# Reshaping a minibinder for a glutathione-dependent peroxiredoxin

Our target is a glutathione-dependent peroxiredoxin: MTPKTVPDVIFHTRVRNPALEGDNPFEWKDLSTADIFAGKRVVVFGLPGAFTPACSESHLPGYEWLYDEFIAAGIDRVICTAVNDAFVMFQWGKAQGIEKTMMLPDGNGDFAHGLGMLVDRSRQGMGKRSWRYSMLVEDGVITALFAEPGLQDNPAGVPVKVSDAETLLAHIREKE

Our starting binder has 68 residues: QPVFDFSRSQLEFFARSPAAVNYYMDRELPRRLARLRGGRARPTPEERREFRRALLEYVRRRLRSYRQ

Co-folded model of the target and the binder:
């Protein structure tokens, strides 16, 4: 197994700025790959998109469910990423009751593309989207990757089989 | 492991998110039942409704005890 590093990209995020008054106290903030991954043990899971059934019913809530277990196992961040803009990711996290998992917009698909996880979903009117996967990243190095089988354009569905939170947590605990 | 053994963080997630309840019912509950019953145990649709109701009542009671 040849070690790979996470793609060097810019994430176009929105963050709360307390100095902004009124109904929209948020501003654009670019975060680089280094801003997120340097010197940290990070869990990342990627999925086809916000507000979609398997993502909403299983993948995302599983990582939020086990968040404290990941932290106890030495993980610094748990990150959900999808090819959706920051506005969509924020509203989805709010609708899902997400408080601890970091919702990271990969709206241009650059991170998914650099990972080899960008697929066409145009048959469903979704454009380009992320495949379903999870990974452990240590100081920018991908040390475990659990990609769902059958990577292809326009899949019938991409269920959560190997990229679930419990599988990754068990892997992390085994290494300890 | 008991079926309804949850951390405070998990209880709070149940209270704020229908997705947490659905995730537990569809993925975690079957795992716990299989361990307790020594095999694969899928509840009937009626049993699922009963477990779901019991879960929500349990969560409500447990969260009230934390607020006292």
């Amino acid at each position: 197994m040849t070690p790979k590093t996470v793609p060097d990209v810019i994430f176009h995020t929105r963050v709360r700025n307390p100095a902004l008054e009124g109904d929209n106290p948020f501003e654009w903030k670019d975060l680089s790959t280094a801003d997120i991954f340097a010197g940290k043990r990070v869990v990342v899971f990627g999925l086809p998109g916000a507000f979609t059934p398997a993502c909403s019913e299983s993948h995302l809530p599983g990582y939020e469910w086990l968040y404290d277990e990941f932290i106890a196992a030495g993980i610094d961040r748990v990150i959900c990423t999808a090819v959706n803009d920051a506005f969509v990711m924020f509203q989805w996290g709010k609708a899902q009751g997400i408080e601890k998992t970091m919702m990271l917009p990969d709206g241009n698909g650059d991170f998914a593309h650099g990972l080899g996880m960008l697929v066409d979903r145009s048959r469903q009117g979704m454009g380009k989207r992320s495949w379903r996967y999870s990974m452990l990243v240590e100081d920018g190095v991908i040390t475990a990757l659990f990609a769902e089988p059958g990577l292809q354009d326009n899949p019938a569905g991409v269920p959560v089989k190997v990229s679930d939170a419990e599988t990754l947590l068990a892997h992390i605990r085994e290494k300890e | 492991q008991p079926v309804f053994d949850f951390s405070r963080s998990q209880l709070e997630f149940f209270a704020r998110s229908p997705a947490a309840v659905n995730y537990y019912m569809d993925r975690e509950l079957p795992r716990r039942l299989a361990r307790l019953r020594g095999g694969r145990a899928r509840p009937t649709p009626e049993e699922r409704r009963e477990f779901r109701r019991a879960l929500l009542e349990y969560v409500r009671r447990r969260l009230r005890s934390y607020r006292q």

The site is a largely helical patch of the target, running from Ser56 to Asp68, together with the stretch from Gln96 to Lys100 and, to one side, Glu166. Every structure and binding change we discuss is a model's prediction, and none is an experimental observation.

The binder meets this patch mainly with its first two helices. Its Phe6, Gln10, Phe13, Phe14, Tyr23 and Tyr24 gather around the target's Trp65. At the edges, binder Arg16 pairs with target Glu64 and Glu99, and binder Arg31 with target Glu166. We compare each mutant with the parent, meaning the best design so far.

## 1. S9Y and A19N

We begin with S9Y and A19N, which together are predicted to be harmful. In helix 1, binder Ser9 hydrogen-bonds to target Lys100; tyrosine instead lies against that lysine and bonds to Glu64. In helix 2, binder Ala19 touches target Pro61, whereas asparagine reaches Glu57 and bonds to Gln96 and the Ser56 backbone. New hydrogen bonds, then, do not guarantee a gain. We cannot tell which substitution is responsible, and we keep neither.

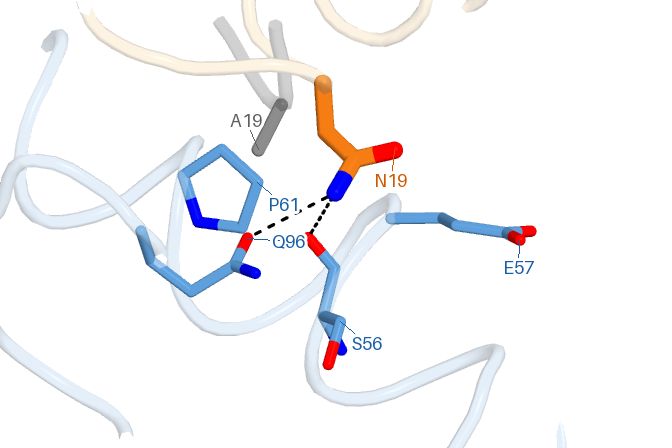
A19N beside target Ser56, Glu57, Pro61 and Gln96, with the old side chain gray, the new one orange and the target's residues blue. Each close-up shows one of several predicted models, with close polar atoms joined by dashes; the description keeps to bonds found in a majority of the models.

## 2. S17Q

S17Q is predicted to be very harmful. Binder Ser17 sits in the loop between the first two helices and hydrogen-bonds to the backbone of target Gln96. With glutamine, the model cannot place the binder reliably. Perhaps only a short side chain can make that bond at such close range.

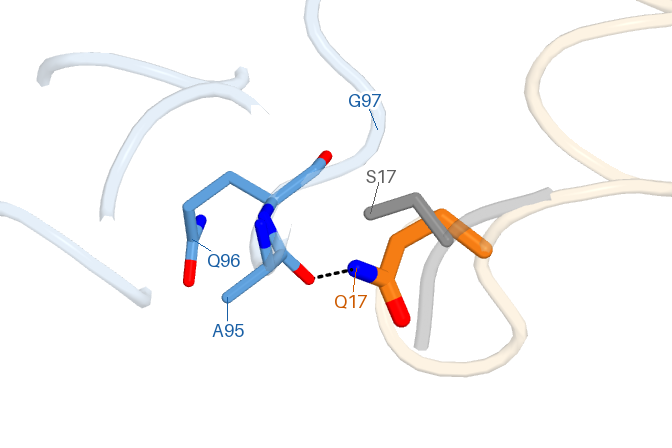
S17Q with target Ala95, Gln96 and Gly97.

## 3. Q10M and Y23M

The prediction for Q10M with Y23M is severe harm. Binder Gln10 rests on target Trp65 and bonds to its backbone, while binder Tyr23 covers Ser58, Pro61, Gly62 and Trp65. The mutant has no dependable binding arrangement. Methionine offers neither glutamine's amide nor tyrosine's flat ring, and either loss could matter.

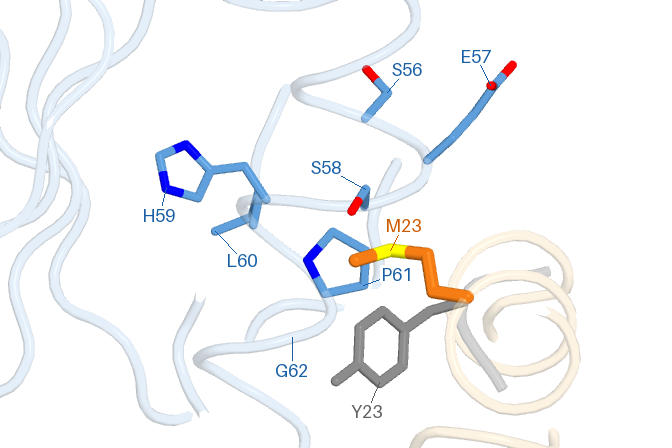
Y23M, with the mutant laid onto the parent's pose, beside target residues Ser56 through Gly62.

## 4. F13Y and R16V

F13Y and R16V, both in helix 1, are predicted to be harmful as a pair. Binder Phe13 nestles among target Pro61, Glu64, Trp65 and Ile98, and tyrosine keeps all but Ile98. Val16 still touches target Gly97, but gives up arginine's bond to that backbone and its salt bridges to Glu64 and Glu99. Binder Tyr23 also slips off target Ser58. The missing charge is a plausible cause, though this mutant does not isolate it.

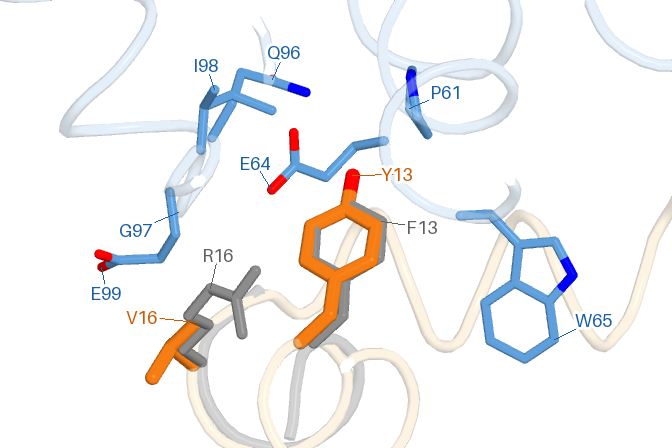
F13Y and R16V with target Pro61, Glu64, Trp65 and Gln96 through Glu99.

## 5. P18D

P18D is predicted to be helpful. Neither proline nor aspartate makes lasting contact with the target, so contacts do not explain the gain. This binder position begins helix 2, and a negative charge often stabilizes the amino end of a helix, which may be what happens here. We carry Asp18 forward in the new parent.

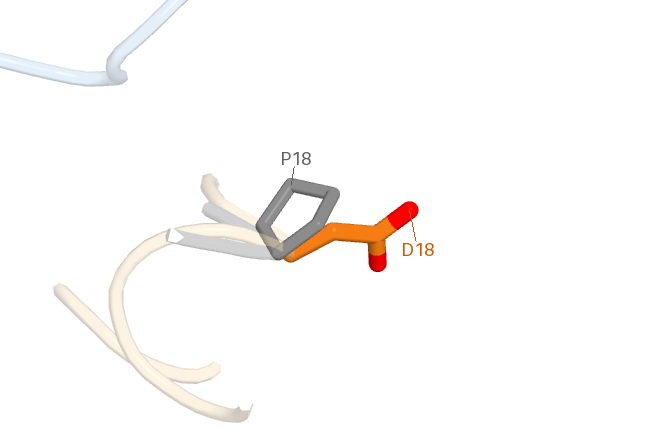
P18D, with no target residue close enough to be drawn.

## 6. E28D

Shortening a side chain with E28D is predicted to be harmful. In the current parent, Glu28 of helix 2 leans on target Trp65, and aspartate loses that contact. The charge is unchanged, so the cost may come from shorter reach, or from aspartate's poorer fit within a helix.

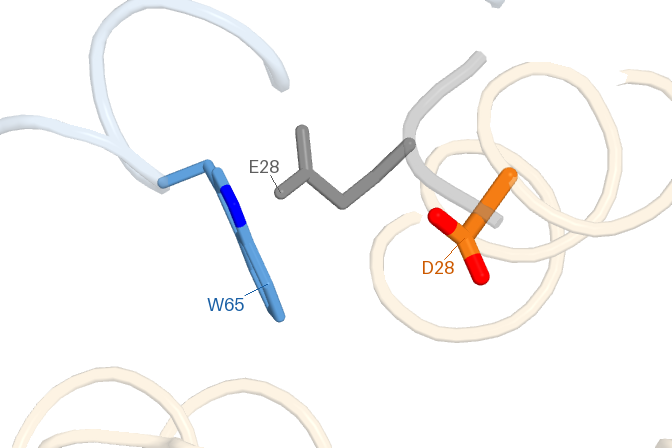
E28D with target Trp65.

## 7. R16M

On its own, R16M is predicted to be highly harmful. Methionine still lies against target Gly97 and Glu99, and binder Ser17 now rests on Gln96. But the salt bridges to Glu64 and Glu99 disappear, along with the bond to the Gly97 backbone. This acidic edge appears to need arginine's charged, hydrogen-bonding tip, which valine also lacks.

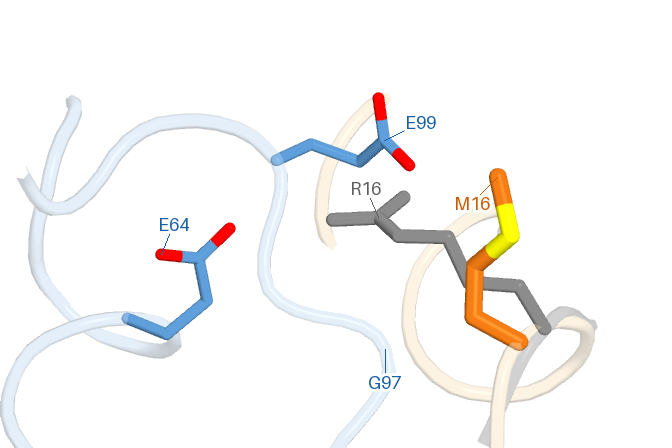
R16M with target Glu64, Gly97 and Glu99.

## 8. F13Y and R16M

Combining F13Y with R16M is also predicted to be very harmful. Binder Tyr13 again misses target Ile98, and Met16 touches only Glu99, without arginine's polar interactions. Since R16M alone already carries a large predicted penalty, we learn only that tyrosine does not rescue it.

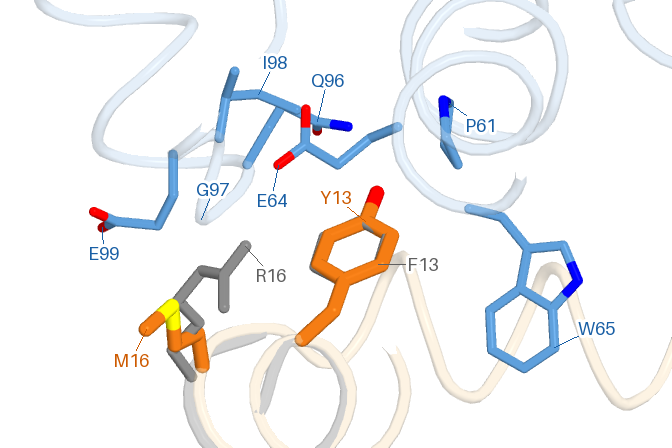
F13Y and R16M with target Pro61, Glu64, Trp65 and Gln96 through Glu99.

## 9. Y24D

For Y24D, the predicted effect is strongly harmful. Binder Tyr24, in helix 2, sits against target Trp65, and with aspartate the model finds no trustworthy placement. A small, charged group is probably a poor replacement for a broad ring beside tryptophan, particularly on an already acidic surface.

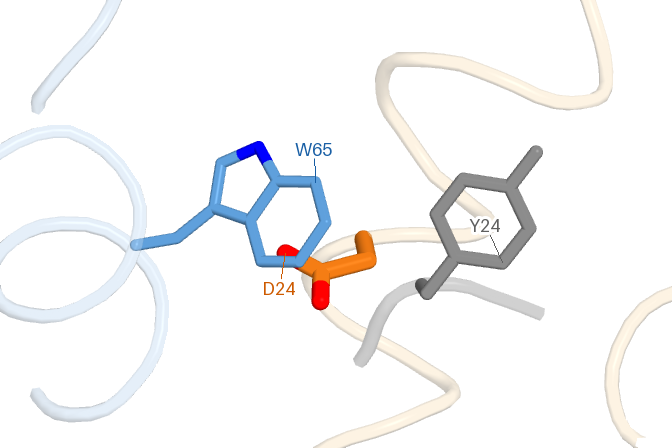
Y24D, with the mutant laid onto the parent's pose, beside target Trp65.

## 10. R31Y

R31Y is predicted to be harmful. Binder Arg31, farther along helix 2, lies against target Glu166 and forms a salt bridge with it. Tyrosine makes no persistent target contact, and binder Phe13 also loses touch with target Ile98. That suggests the charge pair helps seat the wider interface.

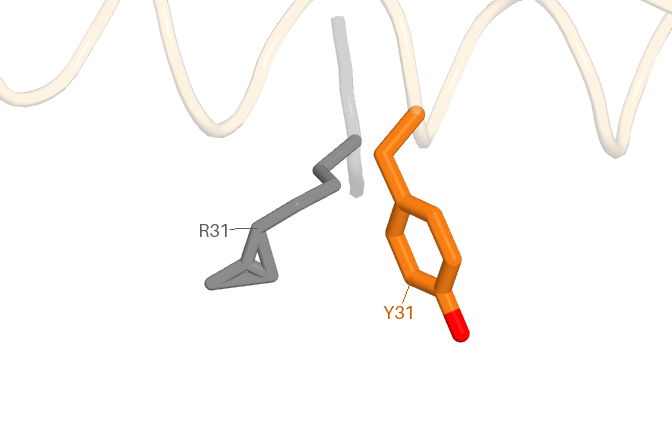
R31Y, with the old binder laid onto the new pose and no target residue close enough to be drawn.

## 11. F13I

The single substitution F13I is predicted to do great harm. Binder Phe13 spans target Pro61, Glu64, Trp65 and Ile98, while isoleucine leaves the binder's position uncertain. Both are hydrophobic, so shape seems to matter: the shorter, branched side chain probably cannot fill the space a ring does.

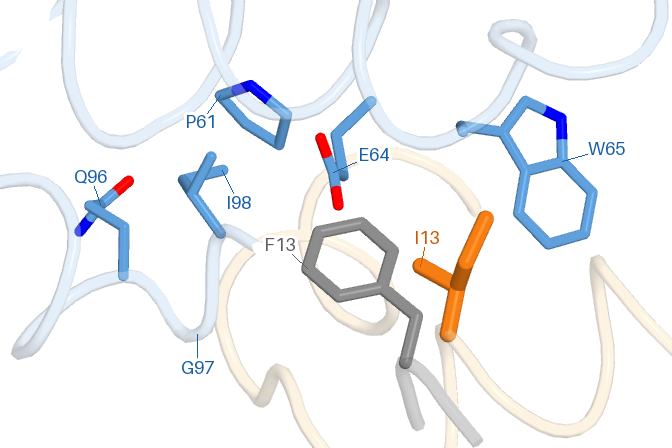
F13I with target Pro61, Glu64, Trp65 and Gln96 through Ile98.

## 12. F14L and R27K

Together, F14L and R27K are predicted to be very helpful. In helix 1, leucine preserves phenylalanine's contact with target Trp65. In helix 2, Arg27's hydrogen bond to target Ser58 gives way to a glancing touch from lysine. Elsewhere, binder Ala19 settles against target Gln96, and binder Arg16 stops resting on Gly97.

These small shifts do not readily explain so large a gain. Slimmer side chains may let the helices sit more comfortably, but we cannot credit either substitution alone. Both join Asp18 in the new parent.

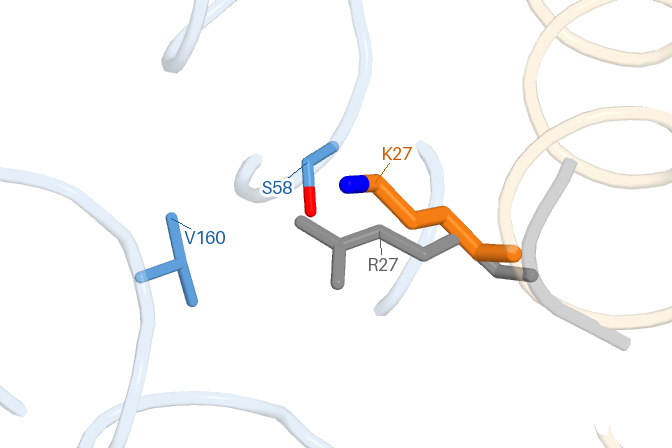
R27K with target Ser58 and Val160.

## 13. F13K and R32E

F13K with R32E is predicted to be severely harmful. The parent's Phe13 occupies the mostly nonpolar space by target Pro61, Trp65 and Ile98, while its Arg32 only grazes Trp65. The mutant cannot be positioned with confidence. Losing the ring is a likely cause, given the isoleucine result, but the charge reversal in helix 2 may contribute.

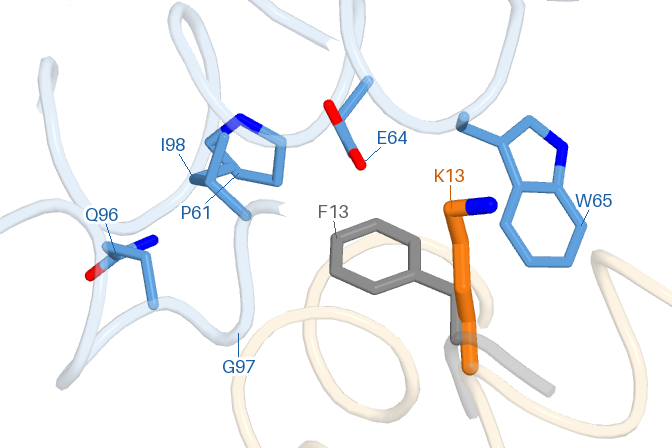
F13K with target Pro61, Glu64, Trp65 and Gln96 through Ile98.

## 14. Y66A

Y66A is predicted to be harmless, leaving things about level. This binder position is in helix 3, and neither tyrosine nor alanine engages the target steadily. With no gain, the parent stays.

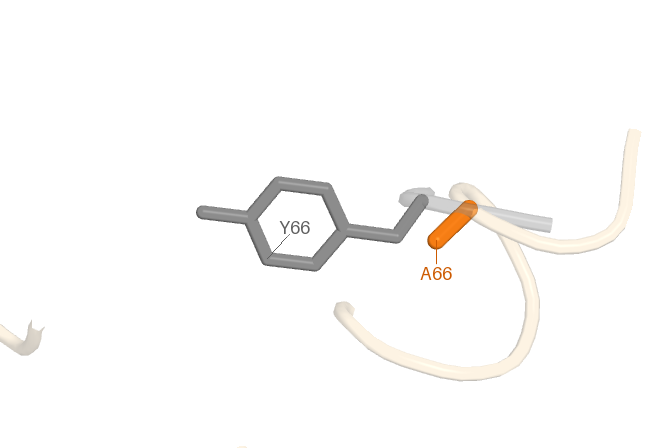
Y66A, with no target residue close enough to be drawn.

## 15. A19D

A19D is predicted to be very harmful. Binder Ala19 touches target Gln96; aspartate keeps that contact and adds a hydrogen bond. The bond may not repay the cost of drawing a polar group out of water into a snug space. That would also fit the earlier asparagine mutant, although it carried a second substitution.

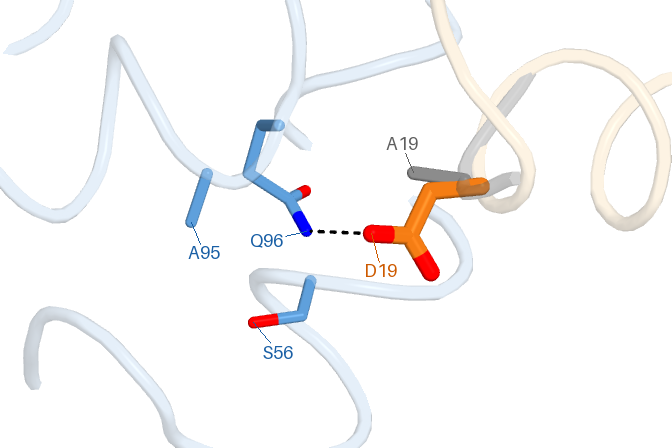
A19D with target Ser56, Ala95 and Gln96.

## 16. F6L and Y66A

Pairing F6L with Y66A is predicted to be harmless, with no clear gain. In the binder's opening loop, leucine touches target Trp65 as phenylalanine does, while Ala66 stays clear of the target. Binder Lys27 gains a salt bridge to target Glu166, and binder Glu28 moves away from that like charge. However, Glu28 loses target Trp65, and binder Ala19 loses Gln96. These shifts may offset one another, and we keep the parent.

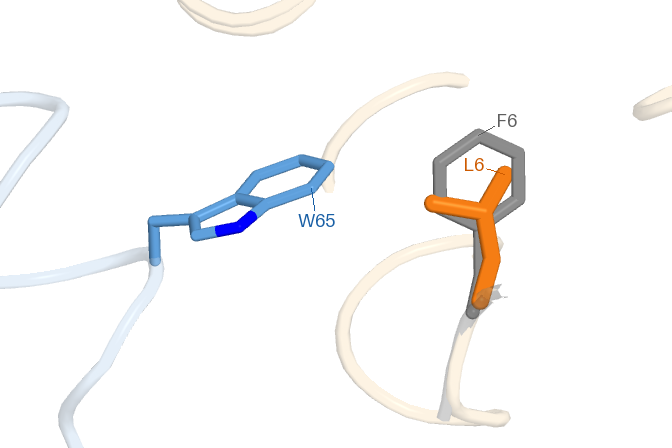
F6L with target Trp65.

## 17. R60E

The charge reversal R60E is predicted to be harmless, changing little. Neither side chain at this helix 3 position holds a contact with the target, which probably explains the indifference. We do not adopt it.

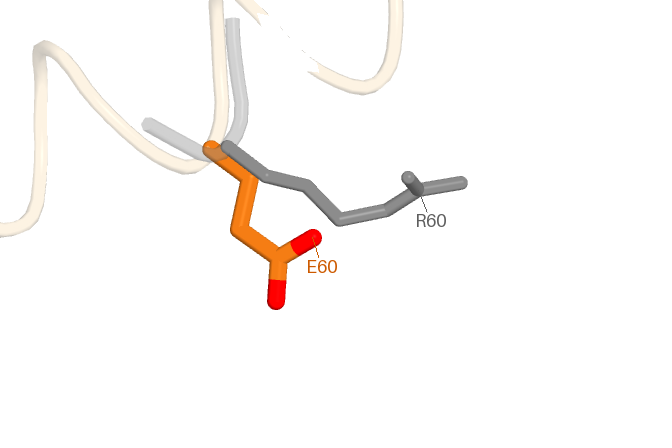
R60E, with no target residue close enough to be drawn.

## What this target asks of a binder

The best design comes from mutant 12 and carries F14L, P18D and R27K. It is predicted to be far better than the start, with a confidently modelled interface.

Its sequence is: QPVFDFSRSQLEFLARSDAAVNYYMDKELPRRLARLRGGRARPTPEERREFRRALLEYVRRRLRSYRQ

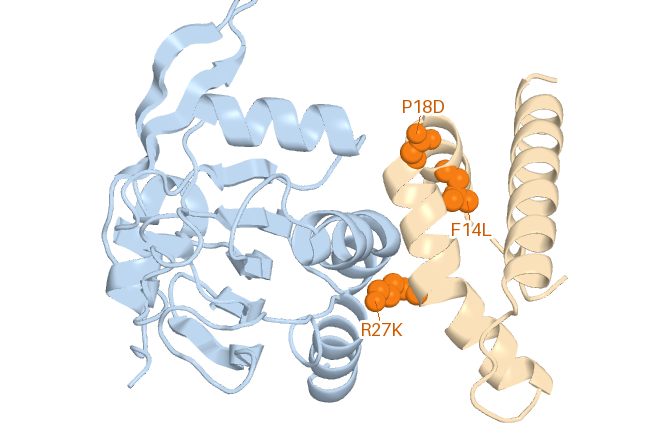
The final complex, with the target pale blue, the binder pale orange and the side chains that differ from the start as orange spheres.

The predictions favor a largely hydrophobic cradle around target Trp65, with phenylalanine at binder position 13, tyrosine at 24 and the reach of glutamate at 28. Gln10 and Tyr23 are worth keeping, though they were changed only together. Leucine is tolerated at binder position 6, and Leu14 with Lys27 is favored as a pair.

Around that center, the predictions favor binder Arg16 facing target Glu64 and Glu99, and binder Arg31 facing Glu166. Near target Gln96, they prefer the binder's small Ser17 and Ala19, with Asp18 between them making no steady contact. The helix 3 positions tested appear permissive.

The changes to avoid, by these predictions, are removing the aromatic rings at binder positions 13 and 24, neutralizing the arginines at 16 and 31, and putting larger polar side chains at 17 or 19, even where they offer a new hydrogen bond.